# Designing a minibinder for deoxycytidylate deaminase

Target, deoxycytidylate deaminase: MKIKTLVTMALAVSNESKCPSHKVGTVIVKNGRVISTGYNGTRAGGVNPDEHAINMGWAERAVDGVRLHPNHEDEYSSWANTHVIHSEMNALLYAARSGQSVDGATLVTSLSPCSNCAKHMAAAGIKKVIYHTLYSKSPEGWEKTLEDQGIEVEQYESVIDFNNYHVRVPRLPKFLTIM

Starting binder: MVYKVNSFKDFLEVVKEFIKELIKLGIKDSLLIQQIYPAGEKPEPDPTPHSPNVVKVKVDGGRYYVDVGGEVYVFDENLEIINVYASESLKFLQ

Structure prediction before any mutation:
């Protein structure tokens, strides 16, 4: 499969997430085939993160699902740190439960991994990591952890090649008048 | 204004600066259009949200939805990308 297709699949998988913060999806590829997928969420049988956030008063419903109130982000994060499993870990664990070895596999994720997931991917034998979006709040060191183990890291941040393009942006006072 | 871009990172900087202006002007609920096209070509003179090669920017409740290339990038007020959707999974304004 082409990298573009794999990244598109990871983004589509992320849309299954019930997290009111970042929605993250992962696919694991071996011998040109997807052998596992995962998105961030609570374990099977656990309360969905969006419903929990609503029930706690941390969030409200909006056009794109559930939105955390900014002043409750820390409360949600504290709960999620205990209850929400990262997409990368869910994909690794599903492969393990299904008896599929990820040794030598490529892991494709919609959001750059945290350093804990990076350690687990390396220990599991992942040999290449592809990510779409860089998470700007990630502590440094996740990429070096992978590279020190000889794991290739590549960002594929867009399905569009913007080489040698122009962007025409309307002037806002003029644009507001038109609207 | 026309900006030159040679990567998705360049495009993100352009759209982030546009979002900064939206925040500064207090724009709350709107749909705005940018055009993206190869250097040496001309953009359509009267683009609509359904025109080819448009970037749609929807503002809703402190969220900024940037629809480009069949994907919707969701920015918060701190200009962080918090989600990315396929355009079909959001009924991004008709």
């Amino acid at each position: 499969m082409k990298i573009k297709t794999l990244v598109t699949m990871a983004l589509a998988v992320s849309n299954e997430s019930k997290c009111p913060s970042h929605k993250v999806g992962t696919v694991i590829v071996k011998n040109g085939r997807v052998i596992s997928t995962g998105y961030n969420g609570t374990r099977a049988g656990g309360v969905n993160p969006d419903e929990h956030a609503i029930n706690m008063g941390w969030a409200e419903r909006a056009v794109d699902g559930v939105r955390l109130h900014p002043n409750h982000e820390d409360e949600y994060s504290s709960w999620a740190n205990t209850h929400v499993i990262h997409s990368e870990m869910n994909a690794l664990l599903y492969a393990a439960r299904s008896g599929q070895s990820v040794d030598g596999a490529t892991l494709v994720t919609s959001l750059s991994p945290c350093s804990n997931c990076a350690k687990h991917m390396a220990a599991a034998g992942i040999k290449k990591v592809i990510y779409h979006t860089l998470y700007s709040k990630s502590p440094e060191g996740w990429e070096k952890t992978l590279e020190d183990q000889g794991i290739e890291v590549e960002q594929y941040e867009s399905v569009i090649d913007f080489n040698n393009y122009h962007v025409r942006v309307p002037r806002l006072p003029k644009f507001l008048t038109i609207m | 204004m026309v900006y030159k871009v040679n990567s998705f990172k360049d495009f993100l900087e352009v759209v982030k600066e546009f979002i900064k202006e939206l925040i500064k002007l207090g724009i709350k609920d709107s749909l705005l259009i940018q055009q993206i096209y190869p250097a040496g070509e001309k953009p359509e003179p009267d683009p609509t949200p359904h025109s080819p090669n448009v970037v749609k920017v929807k503002v809703d409740g402190g969220r900024y939805y940037v629809d480009v290339g069949g994907e919707v990038y969701v920015f918060d007020e701190n200009l962080e990308i918090i989600n990315v959707y396929a355009s079909e999974s959001l009924k991004f304004l008709q």

All structures and binding changes here come from computer modelling, and none is measured.

## Target V167 to P170 and the H22 loop

Is the Q34M/N83D design predicted to be a better binder than the start?

Result: No, it is predicted to be far worse. Binder N83 hydrogen-bonds to the backbone of target S21 and K23, whereas D83 only grazes that loop. M34 keeps Q34's contacts with target V167 and V169 and adds P170. The lost bonds may outweigh the extra packing. The start remains the working design, the best so far and the base for new swaps.

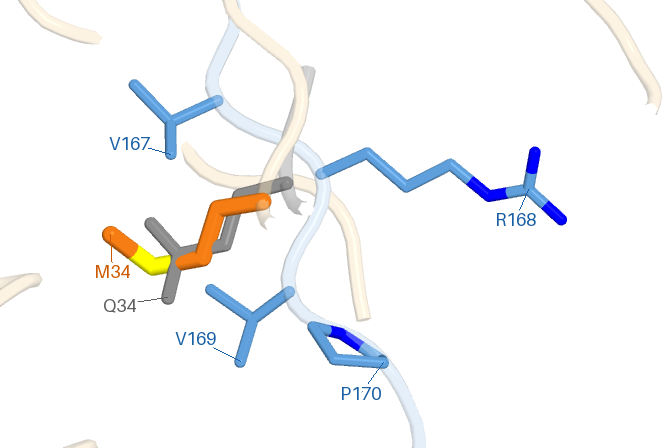
Q34M beside target V167, V169 and P170, with the old side chain gray, the new one orange and target residues blue. Throughout, dashed lines are the polar contacts of just the one model drawn; a bond that most other predictions lack is treated as absent in the text.

Does the P38W/D60Y/N83Y design lose affinity for the target?

Result: Yes, much predicted affinity is lost. Y60 lies against target V63, D64 and R67 but cannot make D60's salt bridge to R67, a plausible cost. Binder position 38 trades target Y165 for V167, and Y83 bonds to the target backbone at P20 and S21, leaving K23.

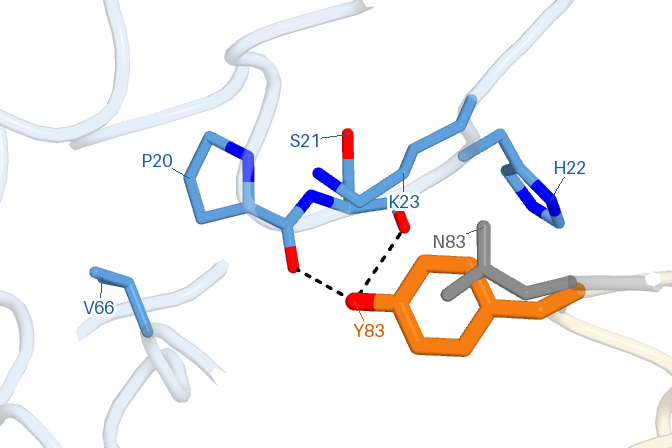
N83Y beside target P20, S21, H22 and K23.

## Target H132, N15 and K137

Is K4E/L32N/Y73F worth synthesizing if the goal is tighter binding?

Result: Probably not; predicted binding looks unchanged, and the swaps are not kept. F73 still rests on target H132 without the tyrosine's hydrogen bond, suggesting that this bond is dispensable. E4 retains contact with target H166, and position 32 still only brushes target L172.

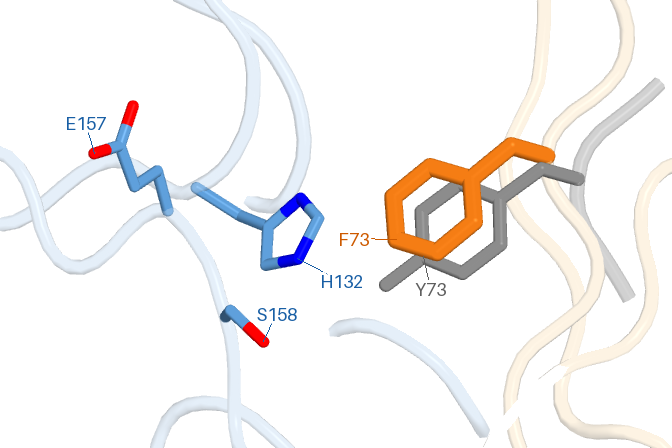
Y73F near target H132, E157 and S158.

What is the verdict on N78E/Y85R: tighter, looser or the same binding?

Result: Tighter, by prediction, and this becomes the working design. R85 hydrogen-bonds to target N15, where Y85 only packed, and stays against target K23. E78 just reaches target K137, while nearby binder D76 gains a salt bridge to that lysine. Better polar pairing may explain the gain, which comes despite the loss of Y73's bond to target H132, but neither swap is tested alone.

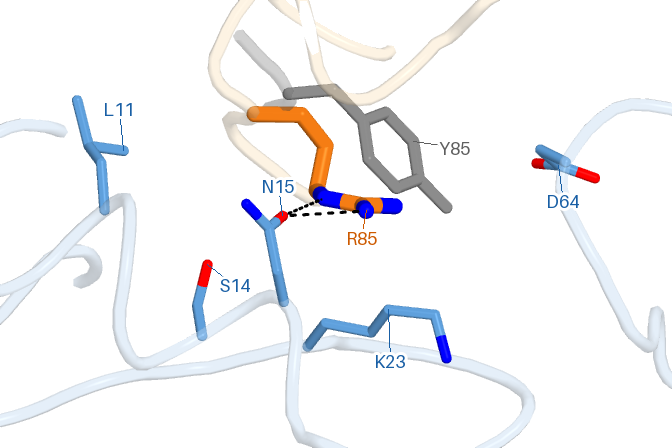
Y85R near target L11, N15 and K23.

## The target segment from F162 to R168

Does V2F/K4M/E78I confer improved recognition of the target?

Result: No, predicted recognition worsens sharply. In the working design, V2 and K4 lie against target H166, V2 also meets target R168, and E78 sits near target K137. The variant cannot be placed reliably on the target, so no new contacts explain the loss.

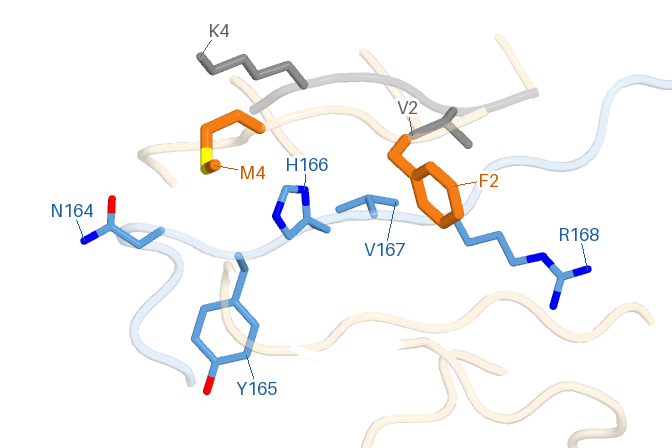
V2F and K4M along target N164 to R168.

Is the interaction with the target likely to be reinforced by F8T/F11N/I82V?

Result: No, it is predicted to be severely undermined, and the binding pose is uncertain. Before the swaps, F8 and F11 on the binder's helix both contact target F162, and I82 meets target K137. Smaller polar residues probably strip away the aromatic packing and might also disturb the binder's fold.

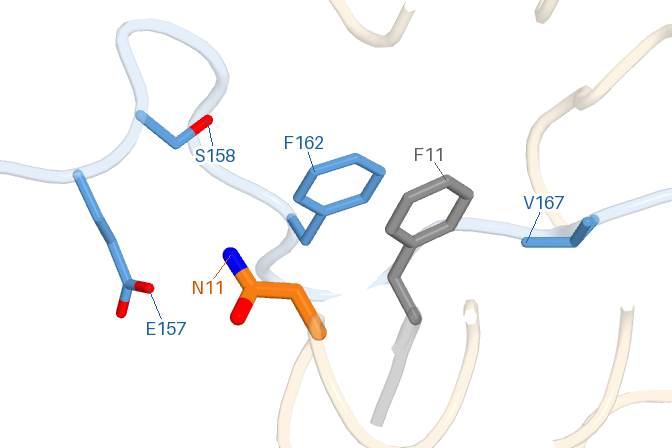
F11N near target F162 and V167, with the variant laid onto the working design's pose.

## Target V63 to R67 and the binder's second strand

Is the E44R/Y65I/F92Y design predicted to be the better binder here?

Result: No, it is predicted to be much worse. I65 still touches target D64 but has no hydroxyl to replace Y65's hydrogen bonds to target D64 and R67. Y92 gives up F92's packing against target V63 and D64, while position 44 remains peripheral. A weaker hold on this patch is a likely cause.

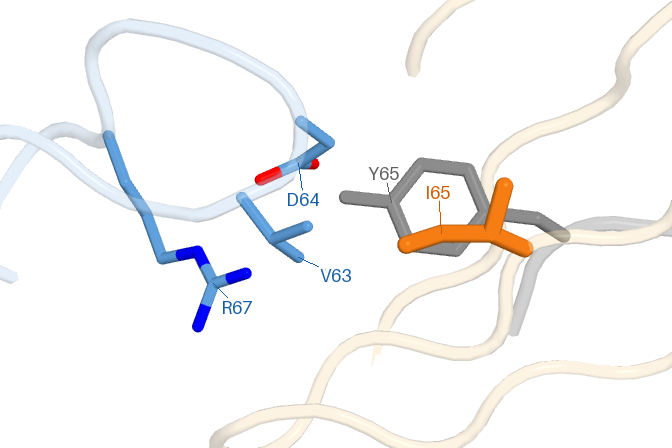
Y65I beside target V63, D64 and R67.

Does the Q34L/Y65F/I81S design lose affinity for the target?

Result: Yes, the computed loss is large. F65 keeps the ring against target D64 but loses the bonds to D64 and R67, again suggesting that the hydroxyl matters. The other swaps could contribute: L34 adds contact with target P170, and S81 leaves target T133 and S136 for a backbone bond to target H22.

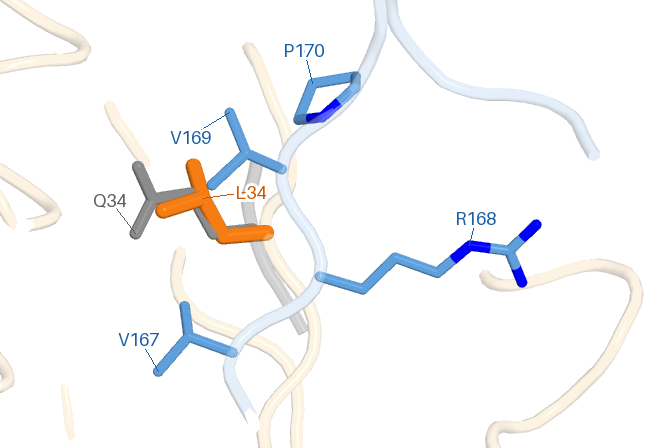
Q34L beside target V167, V169 and P170.

Is Q34S/P38V worth making for tighter binding?

Result: No, it is expected to bind far worse. V38 adds target F162 to the Y165 contact that proline makes, but the short S34 no longer reaches target V167 or V169. Neighbouring binder Q35 also loses its hydrogen bonds to target R168, so the strand pairing seems to fray.

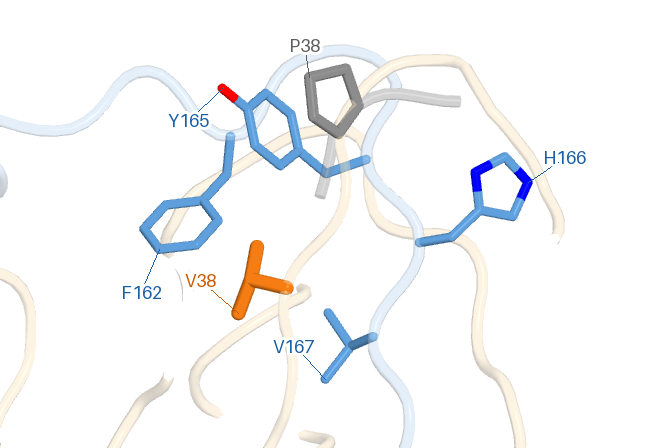
P38V near target F162 and Y165, with the old binder laid onto the new pose.

## Polar sites around target K137, N15 and R67

Does S30W/E80L make binding tighter, looser or the same?

Result: Looser, in the model. Binder E80 hydrogen-bonds to target S136 and lies against K137; L80 keeps neither contact, and binder D76 loses its salt bridge too. Position 30 has no lasting contact before or after, so leucine's poor match to this polar loop is the likelier cause.

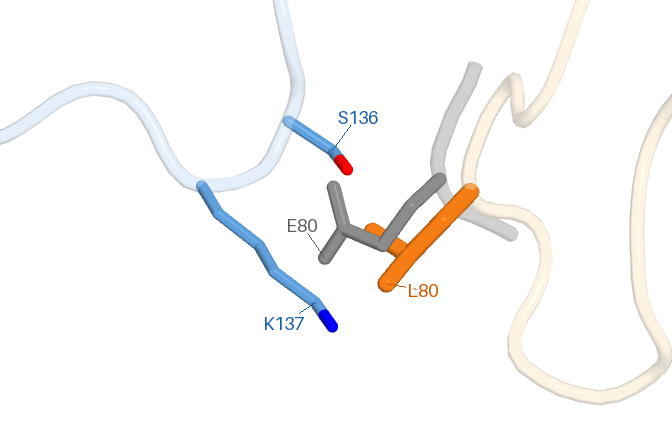
E80L near target S136 and K137.

Does S30A/A39Q/R85V improve recognition of the target?

Result: No, modelled recognition worsens greatly. V85 cannot supply R85's hydrogen bond to target N15 and loses the packing with target K23, which may account for the drop. Q39 preserves alanine's contacts with target N164 and H166, and A30 merely skims target I178.

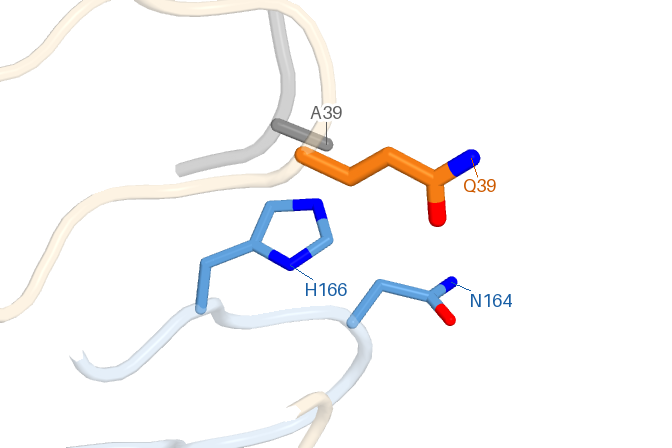
A39Q beside target N164 and H166.

Is S30F/I82H likely to reinforce the interaction?

Result: No, the prediction is a weaker interaction. H82 gains hydrogen bonds to target S21 and H22 but gives up I82's packing against target K137, and binder E80 loses its packing there too. F30 makes no stable contact. The new bonds apparently fail to repay what is lost.

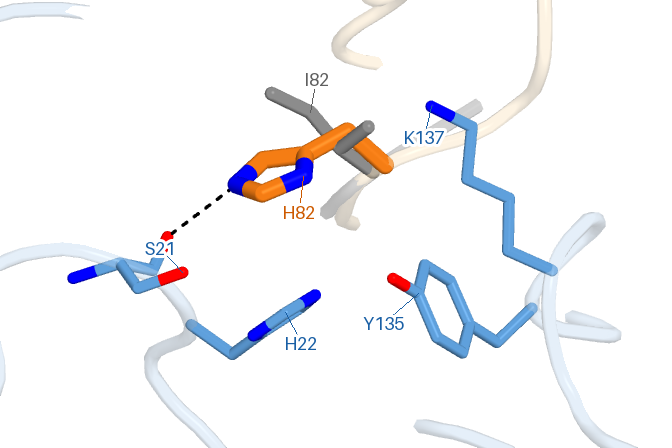
I82H among target S21, H22, Y135 and K137.

Is K4N/L25M/D60L predicted to bind better than the working design?

Result: No, it is predicted to bind worse. L60 keeps contact with target V63 but forfeits the salt bridge to R67, as Y60 does. N4 now hydrogen-bonds to target H166 and M25 still meets target L172, leaving the missing charge as the simplest explanation.

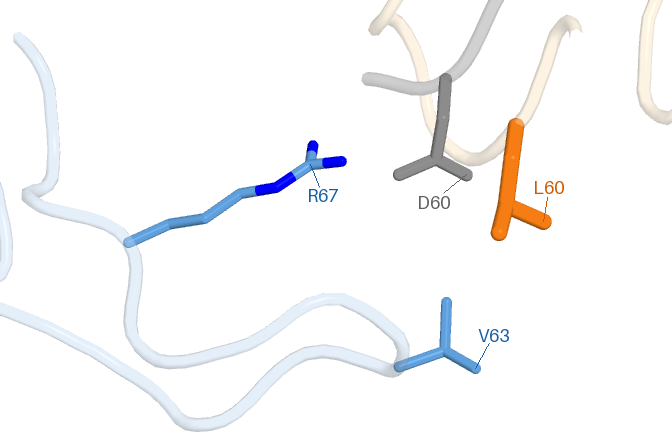
D60L beside target V63 and R67.

## The target stretch from E157 to L172

Does the G69W/Y73S design lose affinity?

Result: Yes, predicted affinity falls steeply, and no dependable pose emerges. Binder G69 sits in a loop close to target V159 and I160, where tryptophan may not fit. S73 removes the ring that lies on target H132, a contact that F73 preserves. Either swap could be responsible.

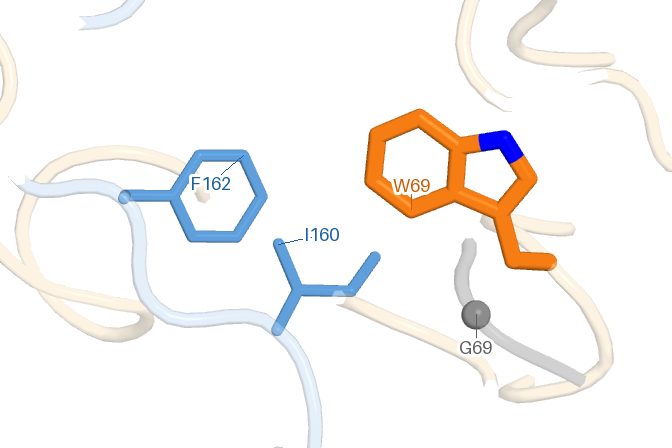
G69W near target I160 and F162, with the variant laid onto the working design's pose.

Is E21D/L32V/Q35Y worth synthesizing to tighten binding?

Result: No, it is expected to bind worse. Binder Q35 hydrogen-bonds to target R168 through both backbone and side chain, whereas Y35 hardly engages that strand. The shorter D21 also draws back from target L172, and position 32 remains marginal. Looser strand pairing is a plausible cause.

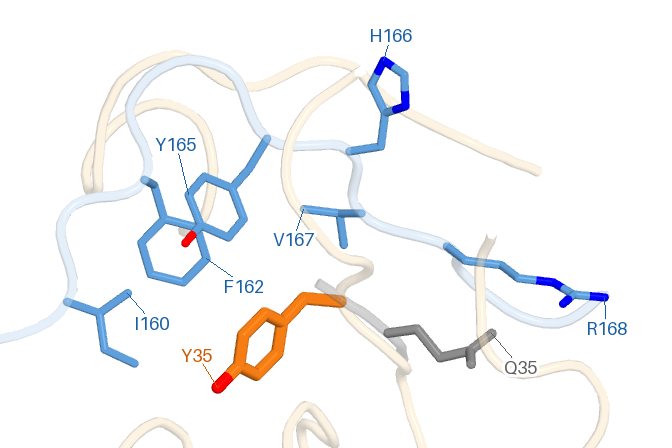
Q35Y beside target H166, V167 and R168.

What is the verdict on I36L/V68L: tighter, looser or the same?

Result: Much looser, by prediction. L36 keeps target F162 but exchanges V167 for Y165, and L68 remains at the fringe near target I160. Binder V5 loses its backbone bond to target N164. Since both swaps preserve hydrophobicity, side-chain shape appears to matter here.

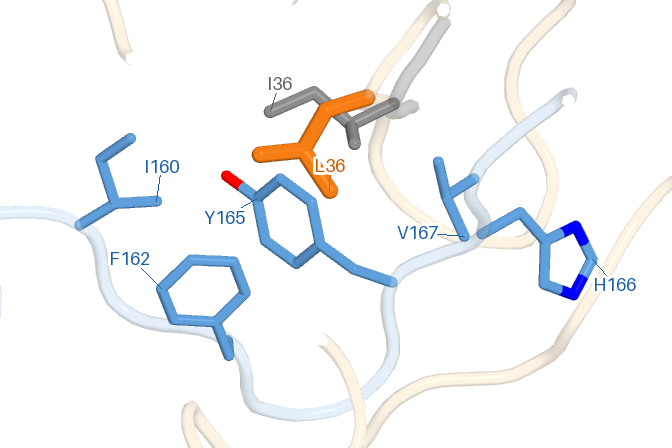
I36L among target F162, Y165 and V167.

## Target D64, R67 and the N15 helix

Does V2L/Y65Q confer improved recognition of the target?

Result: No, computed recognition is far poorer. L2 keeps valine's contacts with target H166 and R168. Q65, although polar, scarcely reaches target D64 and reproduces none of Y65's hydrogen bonds, suggesting that this site needs tyrosine's reach as well as its polar tip.

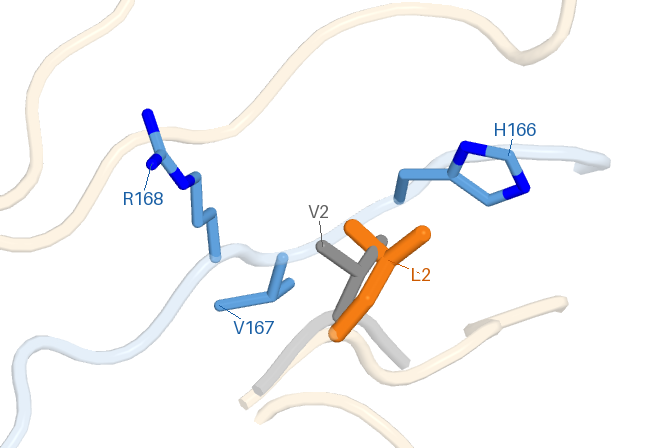
V2L beside target H166, V167 and R168.

Is the interaction likely to be reinforced by K58L/G62D/A86S?

Result: Yes, it is predicted to be reinforced, and the swaps are kept. None of these positions has a stable target contact beforehand. Now L58 rests against target V63, D62 forms a salt bridge with target R67, and S86 hydrogen-bonds to target N15. Binder E78 also gains a salt bridge to target K137. Each new side chain suits its partner's chemistry, though their separate contributions are unknown.

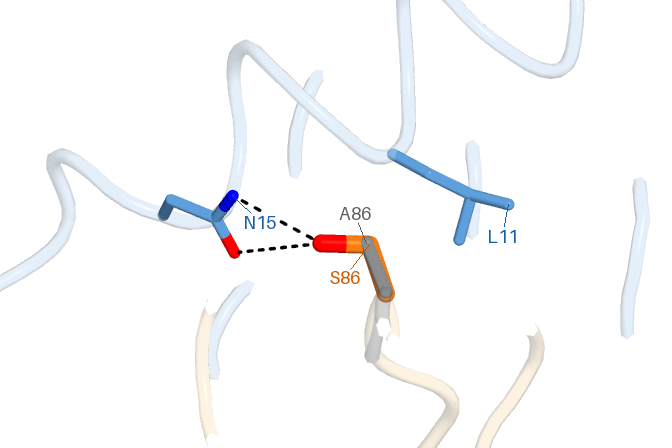
A86S near target L11 and N15.

## The whole interface

The best design carries K58L/G62D/N78E/Y85R/A86S and is predicted to bind far better than the start.

Final binder: MVYKVNSFKDFLEVVKEFIKELIKLGIKDSLLIQQIYPAGEKPEPDPTPHSPNVVKVLVDGDRYYVDVGGEVYVFDEELEIINVRSSESLKFLQ

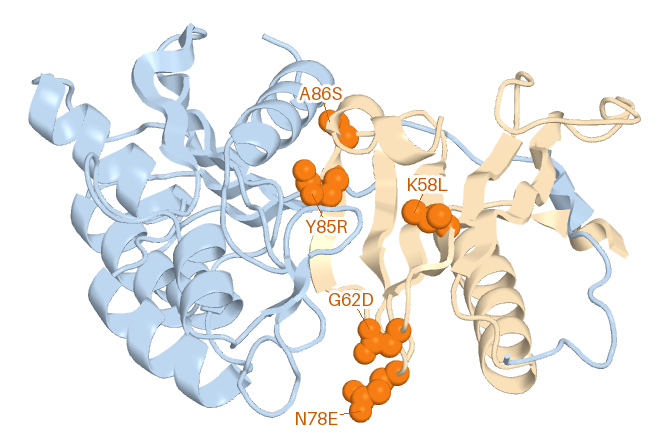
The final complex, with the target pale blue, the binder pale orange and side chains that differ from the start as orange spheres.

## What this target wants from a binder

The predictions favor a binder whose first two strands pair with the backbone of target N164 to V169, backed by hydrophobic side chains: binder V5, F8, F11 and I36 around target F162, and binder F18, L22 and L25 around target L172. They also favor keeping binder Q34, Q35 and P38.

Around this core, they favor matched chemistry. Target V63, D64 and R67 suit binder leucine at 58, acids at 60 and 62, and tyrosine at 65. Target S136 and K137 suit acids at binder positions 76, 78 and 80, with I82 alongside. Target N15, H22 and K23 suit binder N83, R85 and S86, while target H132 seems to need only an aromatic ring at binder position 73.

Because swaps always come in groups, these preferences are inferences. The predictions argue against making the helix phenylalanines small and polar, reshaping the second strand at 34 to 38, replacing Y65, or putting hydrophobic residues in place of D60, E80 or R85. The predicted gains come from leaving the core intact and adding complementary contacts around it.